Mutating a nanobody against a fragment of an aminotransferase

The target, from an Enterobacteriaceae pyridoxal phosphate-dependent enzyme of the aminotransferase class I/II fold: NHLVASQGIYSAIGGLVHAGDEVIYFEPSFDSYAPIVRLQGATPVAIKLTVPDFAINWDEVRAAITPRTRMIIINTPHNPSGQVLS

The starting nanobody: QVQLVESVGGLVQPGDSLRLSCAASGPDFDSYMMAWFRQVPGKEREFVSHIKSTGSTKYADSVEGRFTISRDSAKRTVYLQMNTLAPEDTAAYYCAALKPIPVSPNEAILIISWGQGTLVTVSS

Structure prediction before any mutation:
Amino acid sequence: NHLVASQGIYSAIGGLVHAGDEVIYFEPSFDSYAPIVRLQGATPVAIKLTVPDFAINWDEVRAAITPRTRMIIINTPHNPSGQVLS
Amino acid sequence: QVQLVESVGGLVQPGDSLRLSCAASGPDFDSYMMAWFRQVPGKEREFVSHIKSTGSTKYADSVEGRFTISRDSAKRTVYLQMNTLAPEDTAAYYCAALKPIPVSPNEAILIISWGQGTLVTVSS
Repeated sequence: NHLVASQGIYSAIGGLVHAGDEVIYFEPSFDSYAPIVRLQGATPVAIKLTVPDFAINWDEVRAAITPRTRMIIINTPHNPSGQVLS
Repeated sequence: QVQLVESVGGLVQPGDSLRLSCAASGPDFDSYMMAWFRQVPGKEREFVSHIKSTGSTKYADSVEGRFTISRDSAKRTVYLQMNTLAPEDTAAYYCAALKPIPVSPNEAILIISWGQGTLVTVSS
């Protein structure tokens, strides 16, 4: 996730996230999403990826979602958008 | 950006049934996963159910067998049929739509749109 991909995510945060929102993201990540999320007045919520395969635990994601959750940032090489909340 | 409007909830007796609906405005309803969450005041919210665009469903253990989620693409509406209601089902119920947006080959976001919530009260 190099500069071009990070630019797209930063633009999405700036354009779509509002004060009081929550944004879920996963660690480790190459980019520091938390400062940009905080600049919108929103709260970053980190979920740690499981080693060694760095898979998303969708049960943990469902447990982290609140009525304030606006965005979940997914940064993996396998295009996980098609596997959302499996 | 989608707007979600839940039906009016209600006050019911234990054992009763109630059907909630959530109408979505805007395009691309068929691309969304639709979900219901609930929150008892002063407690953390909990997942209730979701339905994918494919029709695949999932339920929290506490409601499985009693609640049924469904969707109607023509009406752009998701439903929650709640049977055998008990006092522990008393909560504000929130409809949610989750839209995947690809950003790059390795990055995507899920945008969550929330309804305003509707109160369901099951008296004792």

The site centres on the target's strand from Met71 to Asn75, with helical Ile9 and Leu16 on one side and the loop carrying Val84 and Leu85 on the other. The nanobody's CDR3 pairs with this strand through backbone hydrogen bonds, while its framework and CDR2 cover target Arg62 and Ile65 to Pro67. Numbering is sequential along each chain, with no antibody scheme. All structures and binding outcomes here are computed predictions, not measurements. Each candidate is made from, and compared with, the best design so far, the incumbent.

The first candidate changes Lys58 to Tyr in CDR2 and Glu107 to Tyr in CDR3, and predicted affinity rises. Lys58 sat near the like charge of target Arg62; the tyrosine hydrogen-bonds to that arginine and to Asp59. Glu107 lay near target Asp31, also a like charge, whereas Tyr107 rests against target Ile74, Gly82 and Val84. The pose shifts, so that binder residues 107, 109 and 111 now pair with target Ile74, Ile72 and Arg70, roles previously held by 108, 110 and 112. Charge relief and the new register could both contribute. This becomes the incumbent.

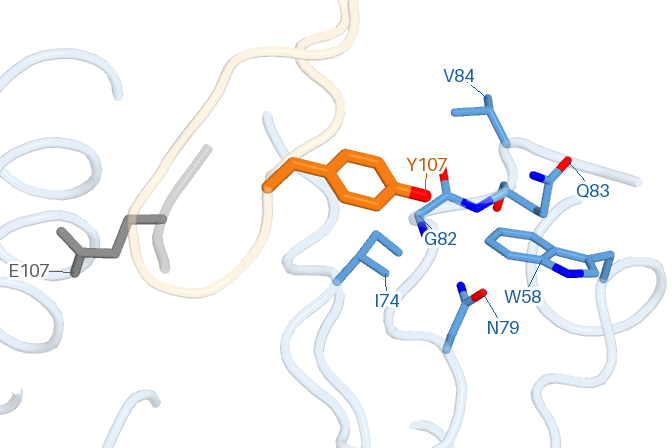
Glu107 to Tyr near target Ile74, Gly82 and Val84, with the old binder laid onto the new pose, the old side chain gray, the new one orange and target residues blue. Throughout, dashed lines are the polar contacts of just the one model drawn; some don't hold up in repeat predictions, and the text doesn't count them.

Ile112 to Lys, at the end of CDR3, is predicted to improve binding. Both side chains only graze target Arg70, and binder Asn106 gains a contact with target Ile74. Lysine may suit a position now outside the strand pairing, but the contacts do not really explain the gain. The mutation is kept.

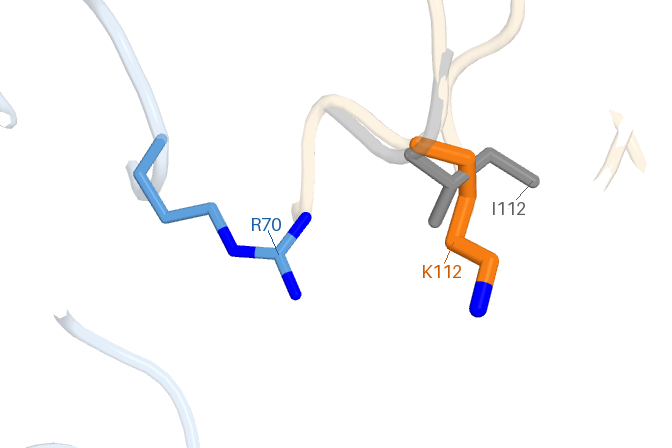
Ile112 to Lys beside target Arg70.

With the neighbouring Ile111 to Lys, the modelled interaction gets much weaker. The isoleucine lay against target Thr69 and Ile72 and hydrogen-bonded through its backbone to Arg70. Lysine holds no lasting contact, and the nanobody adopts a different pose. A charge here probably unseats this end of the paired strand.

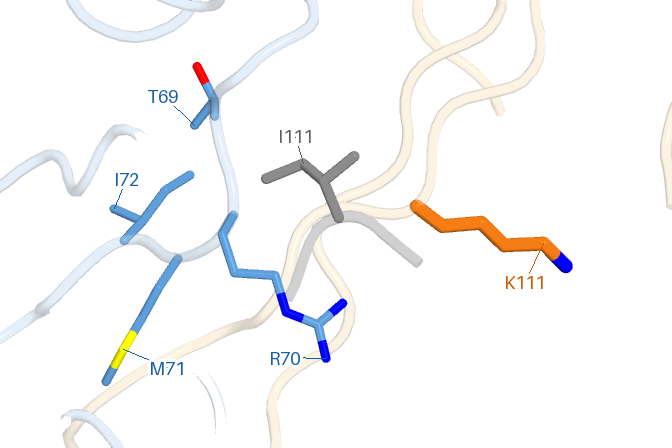
Ile111 to Lys with target Thr69, Arg70 and Ile72.

Ile101 to Val, earlier in CDR3, leaves predicted affinity about the same. Isoleucine only brushed target Leu16 and the shorter valine makes no stable contact, so the position appears peripheral. The incumbent stays.

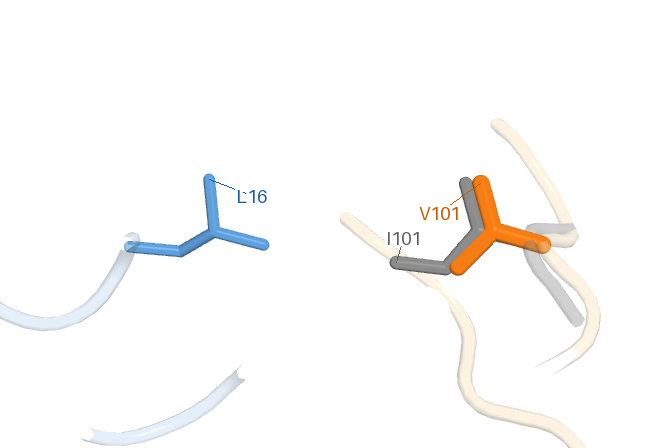
Ile101 to Val near target Leu16.

For Ala108 to Asp in CDR3, predicted affinity falls sharply. The alanine touched target Met71; with aspartate, no reliable complex emerges. The likely cause is the cost of stripping water from a carboxylate against a hydrophobic surface.

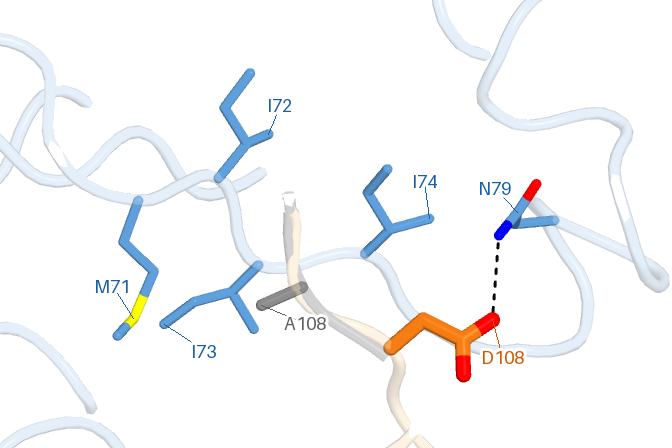
Ala108 to Asp by target Met71, Ile72 and Ile73.

Tyr107 to Phe together with Ile109 to Phe, both in CDR3, is predicted to impair binding greatly. Phe107 keeps the tyrosine's contacts with target Ile74 and Val84. Phe109 still pairs with target Ile72 but loses its contact with Ile74, and binder Met33 and His50 lose their hold on the Val84 and Leu85 loop. That makes the ring at 109 the likelier culprit, though it is not tested alone.

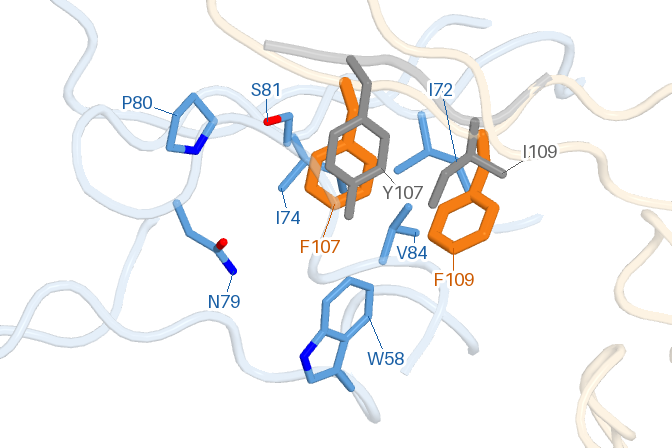
Tyr107 to Phe and Ile109 to Phe with target Ile72, Ile74 and Val84.

The next candidate combines Pro105 to Ala in CDR3 with Ile109 to Phe, and the modelled interaction is far weaker. Alanine gives up the proline's contact with target Ala5. Phe109 again misses target Ile74, and binder Met33 and Lys52 let go of Val84. The repetition suggests that a ring at 109 pushes that loop away, although losing the proline may add to the damage.

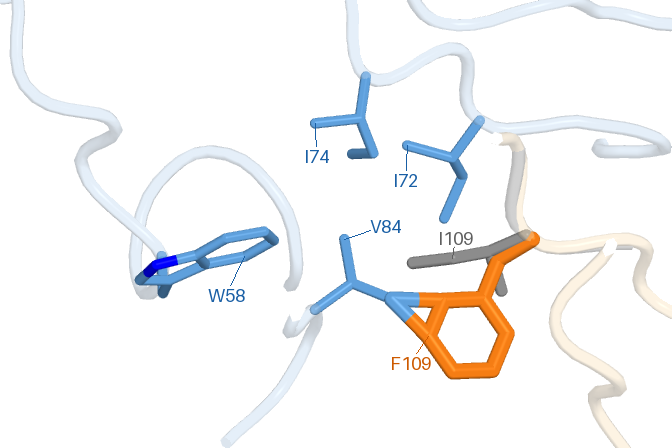
Ile109 to Phe among target Ile72, Ile74 and Val84.

Val103 to Tyr with Ile109 to Tyr, again in CDR3, brings a large fall in predicted affinity. Val103 touched target Ile9, and Ile109 nestled among Ile72, Ile74 and Val84. No dependable pose remains to inspect, but crowding by either ring is plausible.

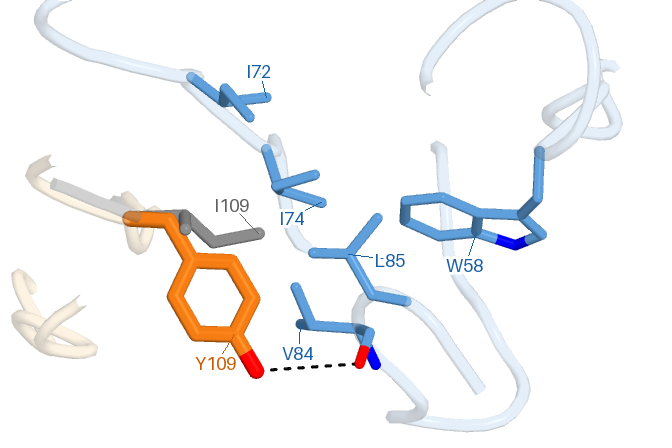
Ile109 to Tyr with target Ile72, Ile74, Val84 and Leu85.

Three adjacent CDR3 mutations follow, Asn106 to His, Tyr107 to Ile and Ala108 to Ile, and the modelled interaction gets stronger. Asparagine touched target Ile74 and Asn75; histidine also reaches Ile9 and Ile73 and hydrogen-bonds to Tyr33. Ile107 retains the backbone bond to target Ile74 and the contact with Val84, while Ile108 covers Ile73 as well as Met71. Binder Pro105 now makes backbone bonds to target Thr76, extending the pairing. Fuller hydrophobic burial and isoleucine's preference for strands could both help, with credit belonging to the set. All three pass into the new incumbent.

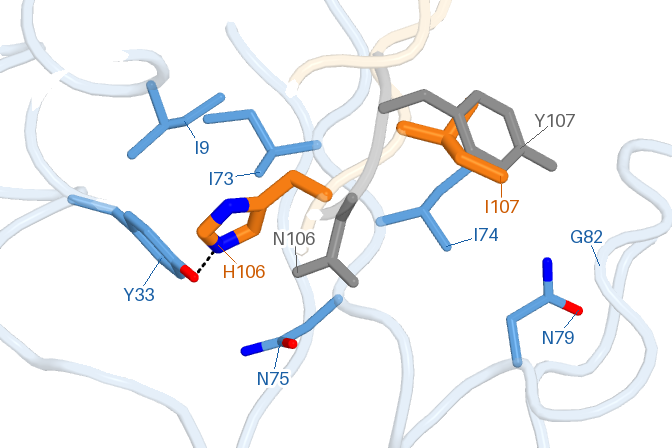
Asn106 to His and Tyr107 to Ile with target Ile9, Tyr33, Ile73, Ile74 and Asn75.

Thr54 to Ser in CDR2, with Ile108 to Ala and Ile111 to Leu in CDR3, makes predicted affinity fall steeply. Position 54 stays clear of the target either way. Ala108 loses target Met71 and Ile73 and instead bonds through its backbone to Ile72, while Leu111 comes away from Thr69 and Arg70. The pose shifts and binder contacts with target Leu85 are lost. The strand seems to slip, perhaps because the side chain at 108 helped hold its register.

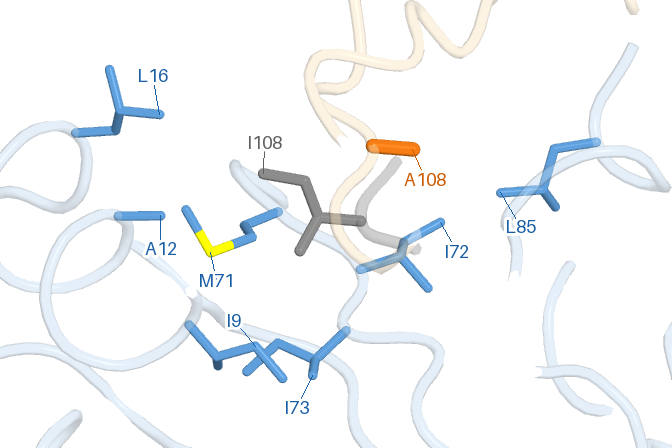
Ile108 to Ala with target Ile9, Met71, Ile72 and Ile73.

His106 to Arg and Ile109 to Glu, both in CDR3, are together predicted to impair binding severely. No trustworthy pose is found. The histidine sat among target Ile9, Tyr33 and Ile73, and the isoleucine among Ile72, Ile74, Val84 and Leu85, so each mutation puts a charge into largely nonpolar surroundings.

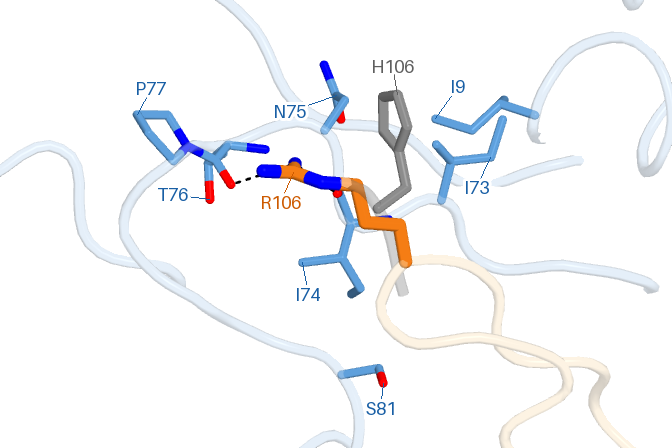
His106 to Arg near target Ile9, Ile73, Ile74 and Asn75.

Returning Tyr58 to Lys in CDR2 leaves the modelled interaction essentially unchanged. The hydrogen bond to target Asp59 goes and the like charge beside Arg62 comes back, yet lysine still lies along that arginine. This suggests that the first candidate's gain came mainly from position 107, though the background has since changed. Tyr58 is retained.

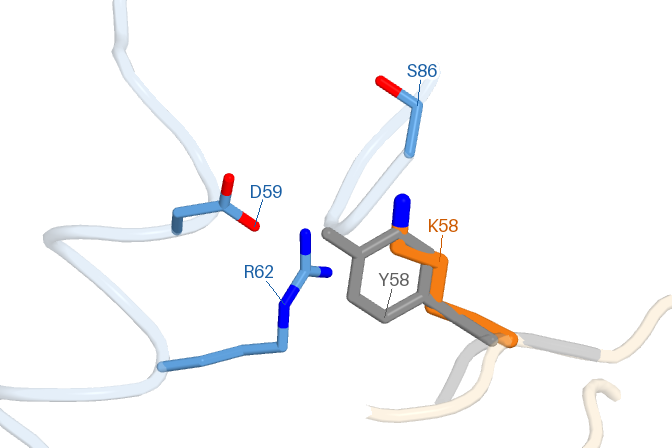
Tyr58 to Lys with target Asp59 and Arg62.

When Tyr58 to Gly is paired with Leu98 to Ile in CDR3, predicted affinity falls. Either residue at 98 only skims target Leu85. Glycine abandons target Asp59 and Arg62, and nearby binder His50 and Lys52 lose hydrogen bonds to Arg62 and Val84. Position 58 may need a side chain to cover the arginine, although the change at 98 cannot be excluded.

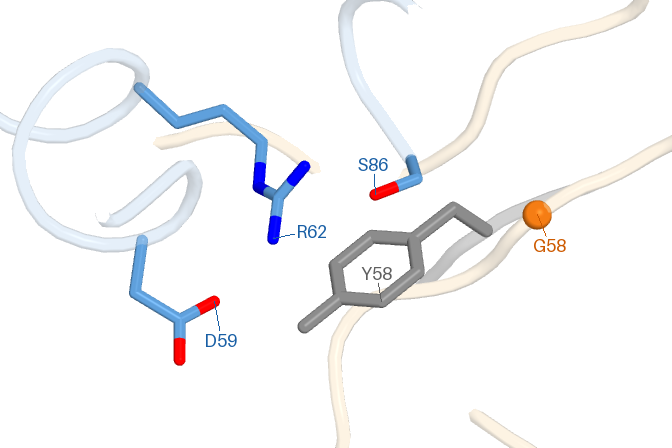
Tyr58 to Gly with target Asp59 and Arg62.

Tyr58 to His has no clear effect on predicted affinity. Like tyrosine, histidine lies against target Arg62 and hydrogen-bonds to Asp59, and it adds a bond to the arginine. Several sizeable side chains apparently serve here, and the incumbent stands.

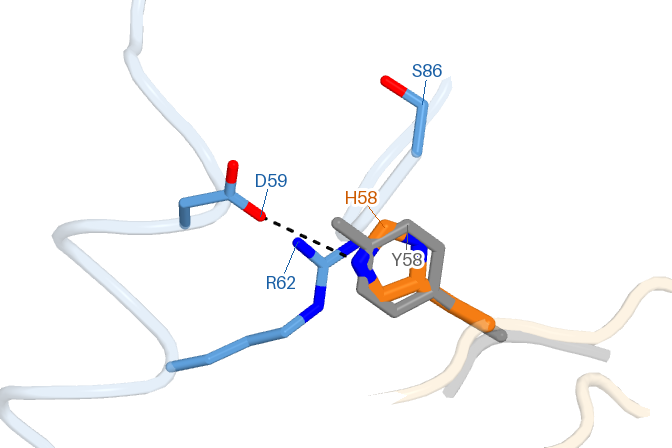
Tyr58 to His with target Asp59 and Arg62.

A candidate carrying Leu98 to Phe, Pro105 to Gly and Ile111 to Pro, all in CDR3, gives a weaker modelled interaction. Phe98 reaches target Ile65. Gly105 keeps the backbone bonds to target Thr76 but loses Ala5. Pro111 still touches target Thr69 and Arg70 but, lacking an amide hydrogen, no longer pairs with Arg70. Added flexibility at one end of the strand and lost pairing at the other probably outweigh the new contact.

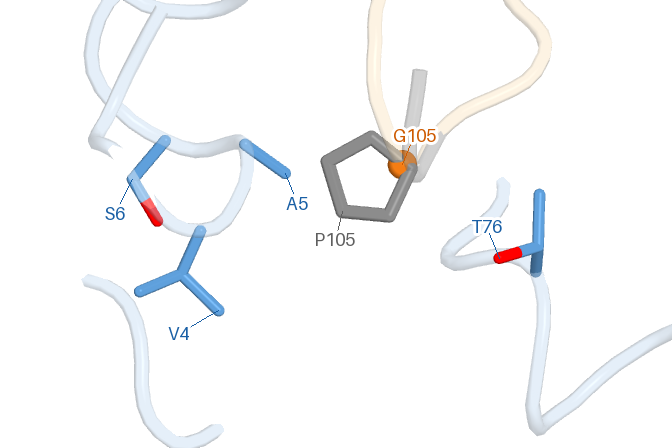
Pro105 to Gly near target Ala5 and Thr76.

Lys52 to Asp in CDR2, with Ile108 to Leu and Ile111 to Leu in CDR3, leaves predicted binding roughly level. Aspartate drops the lysine's hydrogen bond to the backbone of target Val84. Leu108 keeps target Met71 and Ile73 and adds Ile9, and Leu111 reproduces the isoleucine's contacts. Since leucine can be accommodated at 111, Ala108 becomes the stronger suspect in the earlier slip. The incumbent is unchanged.

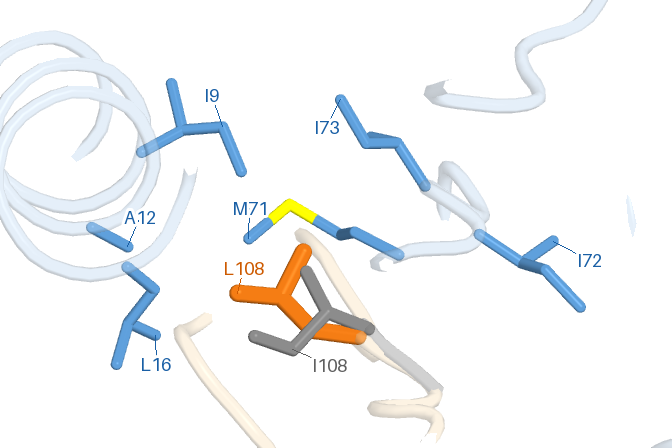
Ile108 to Leu with target Ile9, Met71 and Ile73.

Shortening Ile109 to Val in CDR3 makes little difference to predicted affinity. Valine keeps the backbone bond and contact with target Ile72 but no longer reaches Ile74, Val84 or Leu85. Those lost contacts seem dispensable, so the trouble with rings here more likely comes from bulk. Isoleucine stays.

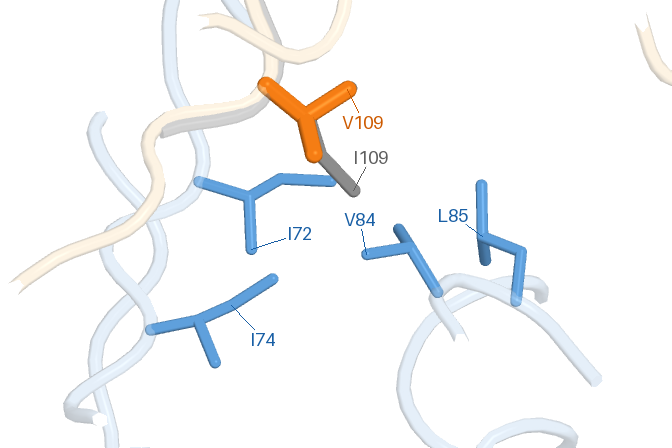
Ile109 to Val with target Ile72, Ile74, Val84 and Leu85.

Val103 to Leu, Ile109 to Thr and Leu110 to Phe, all in CDR3, lower predicted affinity substantially. Leu103 only grazes target Gly8, where valine sat closely, and Phe110 meets Leu16 and Arg70 as leucine did. Thr109 keeps target Ile72 and Val84 but loses Ile74 and Leu85, and binder His106 loosens from target Tyr33. Threonine is about the size of valine, so burying its hydroxyl may be the cost, but either larger neighbour could share the blame.

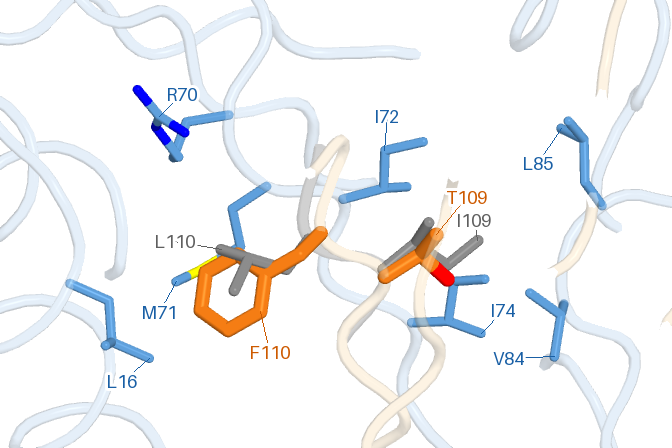
Ile109 to Thr and Leu110 to Phe with target Leu16, Arg70, Ile72 and Val84.

The best design is the incumbent from the ninth candidate, differing from the start by Tyr58, His106, Ile107, Ile108 and Lys112. Its modelled interface is confident, and its predicted affinity is far higher than the starting nanobody's.

Its sequence: QVQLVESVGGLVQPGDSLRLSCAASGPDFDSYMMAWFRQVPGKEREFVSHIKSTGSTYYADSVEGRFTISRDSAKRTVYLQMNTLAPEDTAAYYCAALKPIPVSPHIIILIKSWGQGTLVTVSS

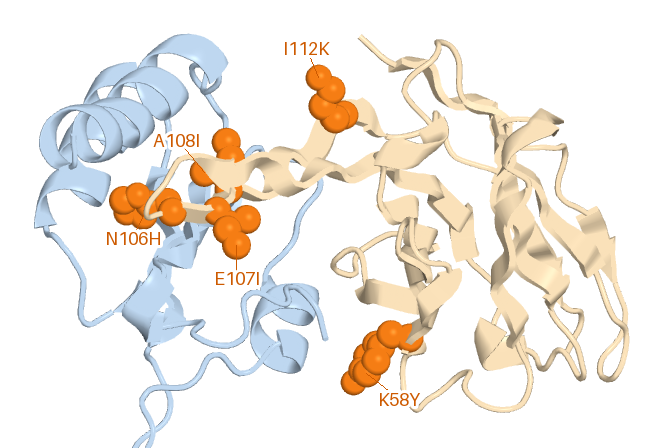
The final complex, with the target pale blue, the nanobody pale orange and side chains that differ from the start as orange spheres.

The predictions favor a binder that lays a strand along target Arg70 to Thr76, with backbone bonds from binder positions 105, 107, 109 and 111. On one face they favor isoleucine at 107 against target Val84, isoleucine or valine at 109 against Ile72, and isoleucine or leucine at 111 by Thr69. On the other they favor histidine at 106 reaching target Tyr33, and isoleucine or leucine at 108 over Met71 and Ile73. Around this core, binder Phe37 and Trp114 cover target Ile65, His50 meets Arg62 and Leu85, and position 58 accepts tyrosine, histidine or lysine against Arg62. Lysine is favored at 112, just beyond the pairing, but charge at 108 or 111 is to be avoided. On the less direct evidence of combined mutations, so are rings or polar groups at 109, arginine at 106, proline at 111, and trimming 58, 105 or 108 to glycine or alanine.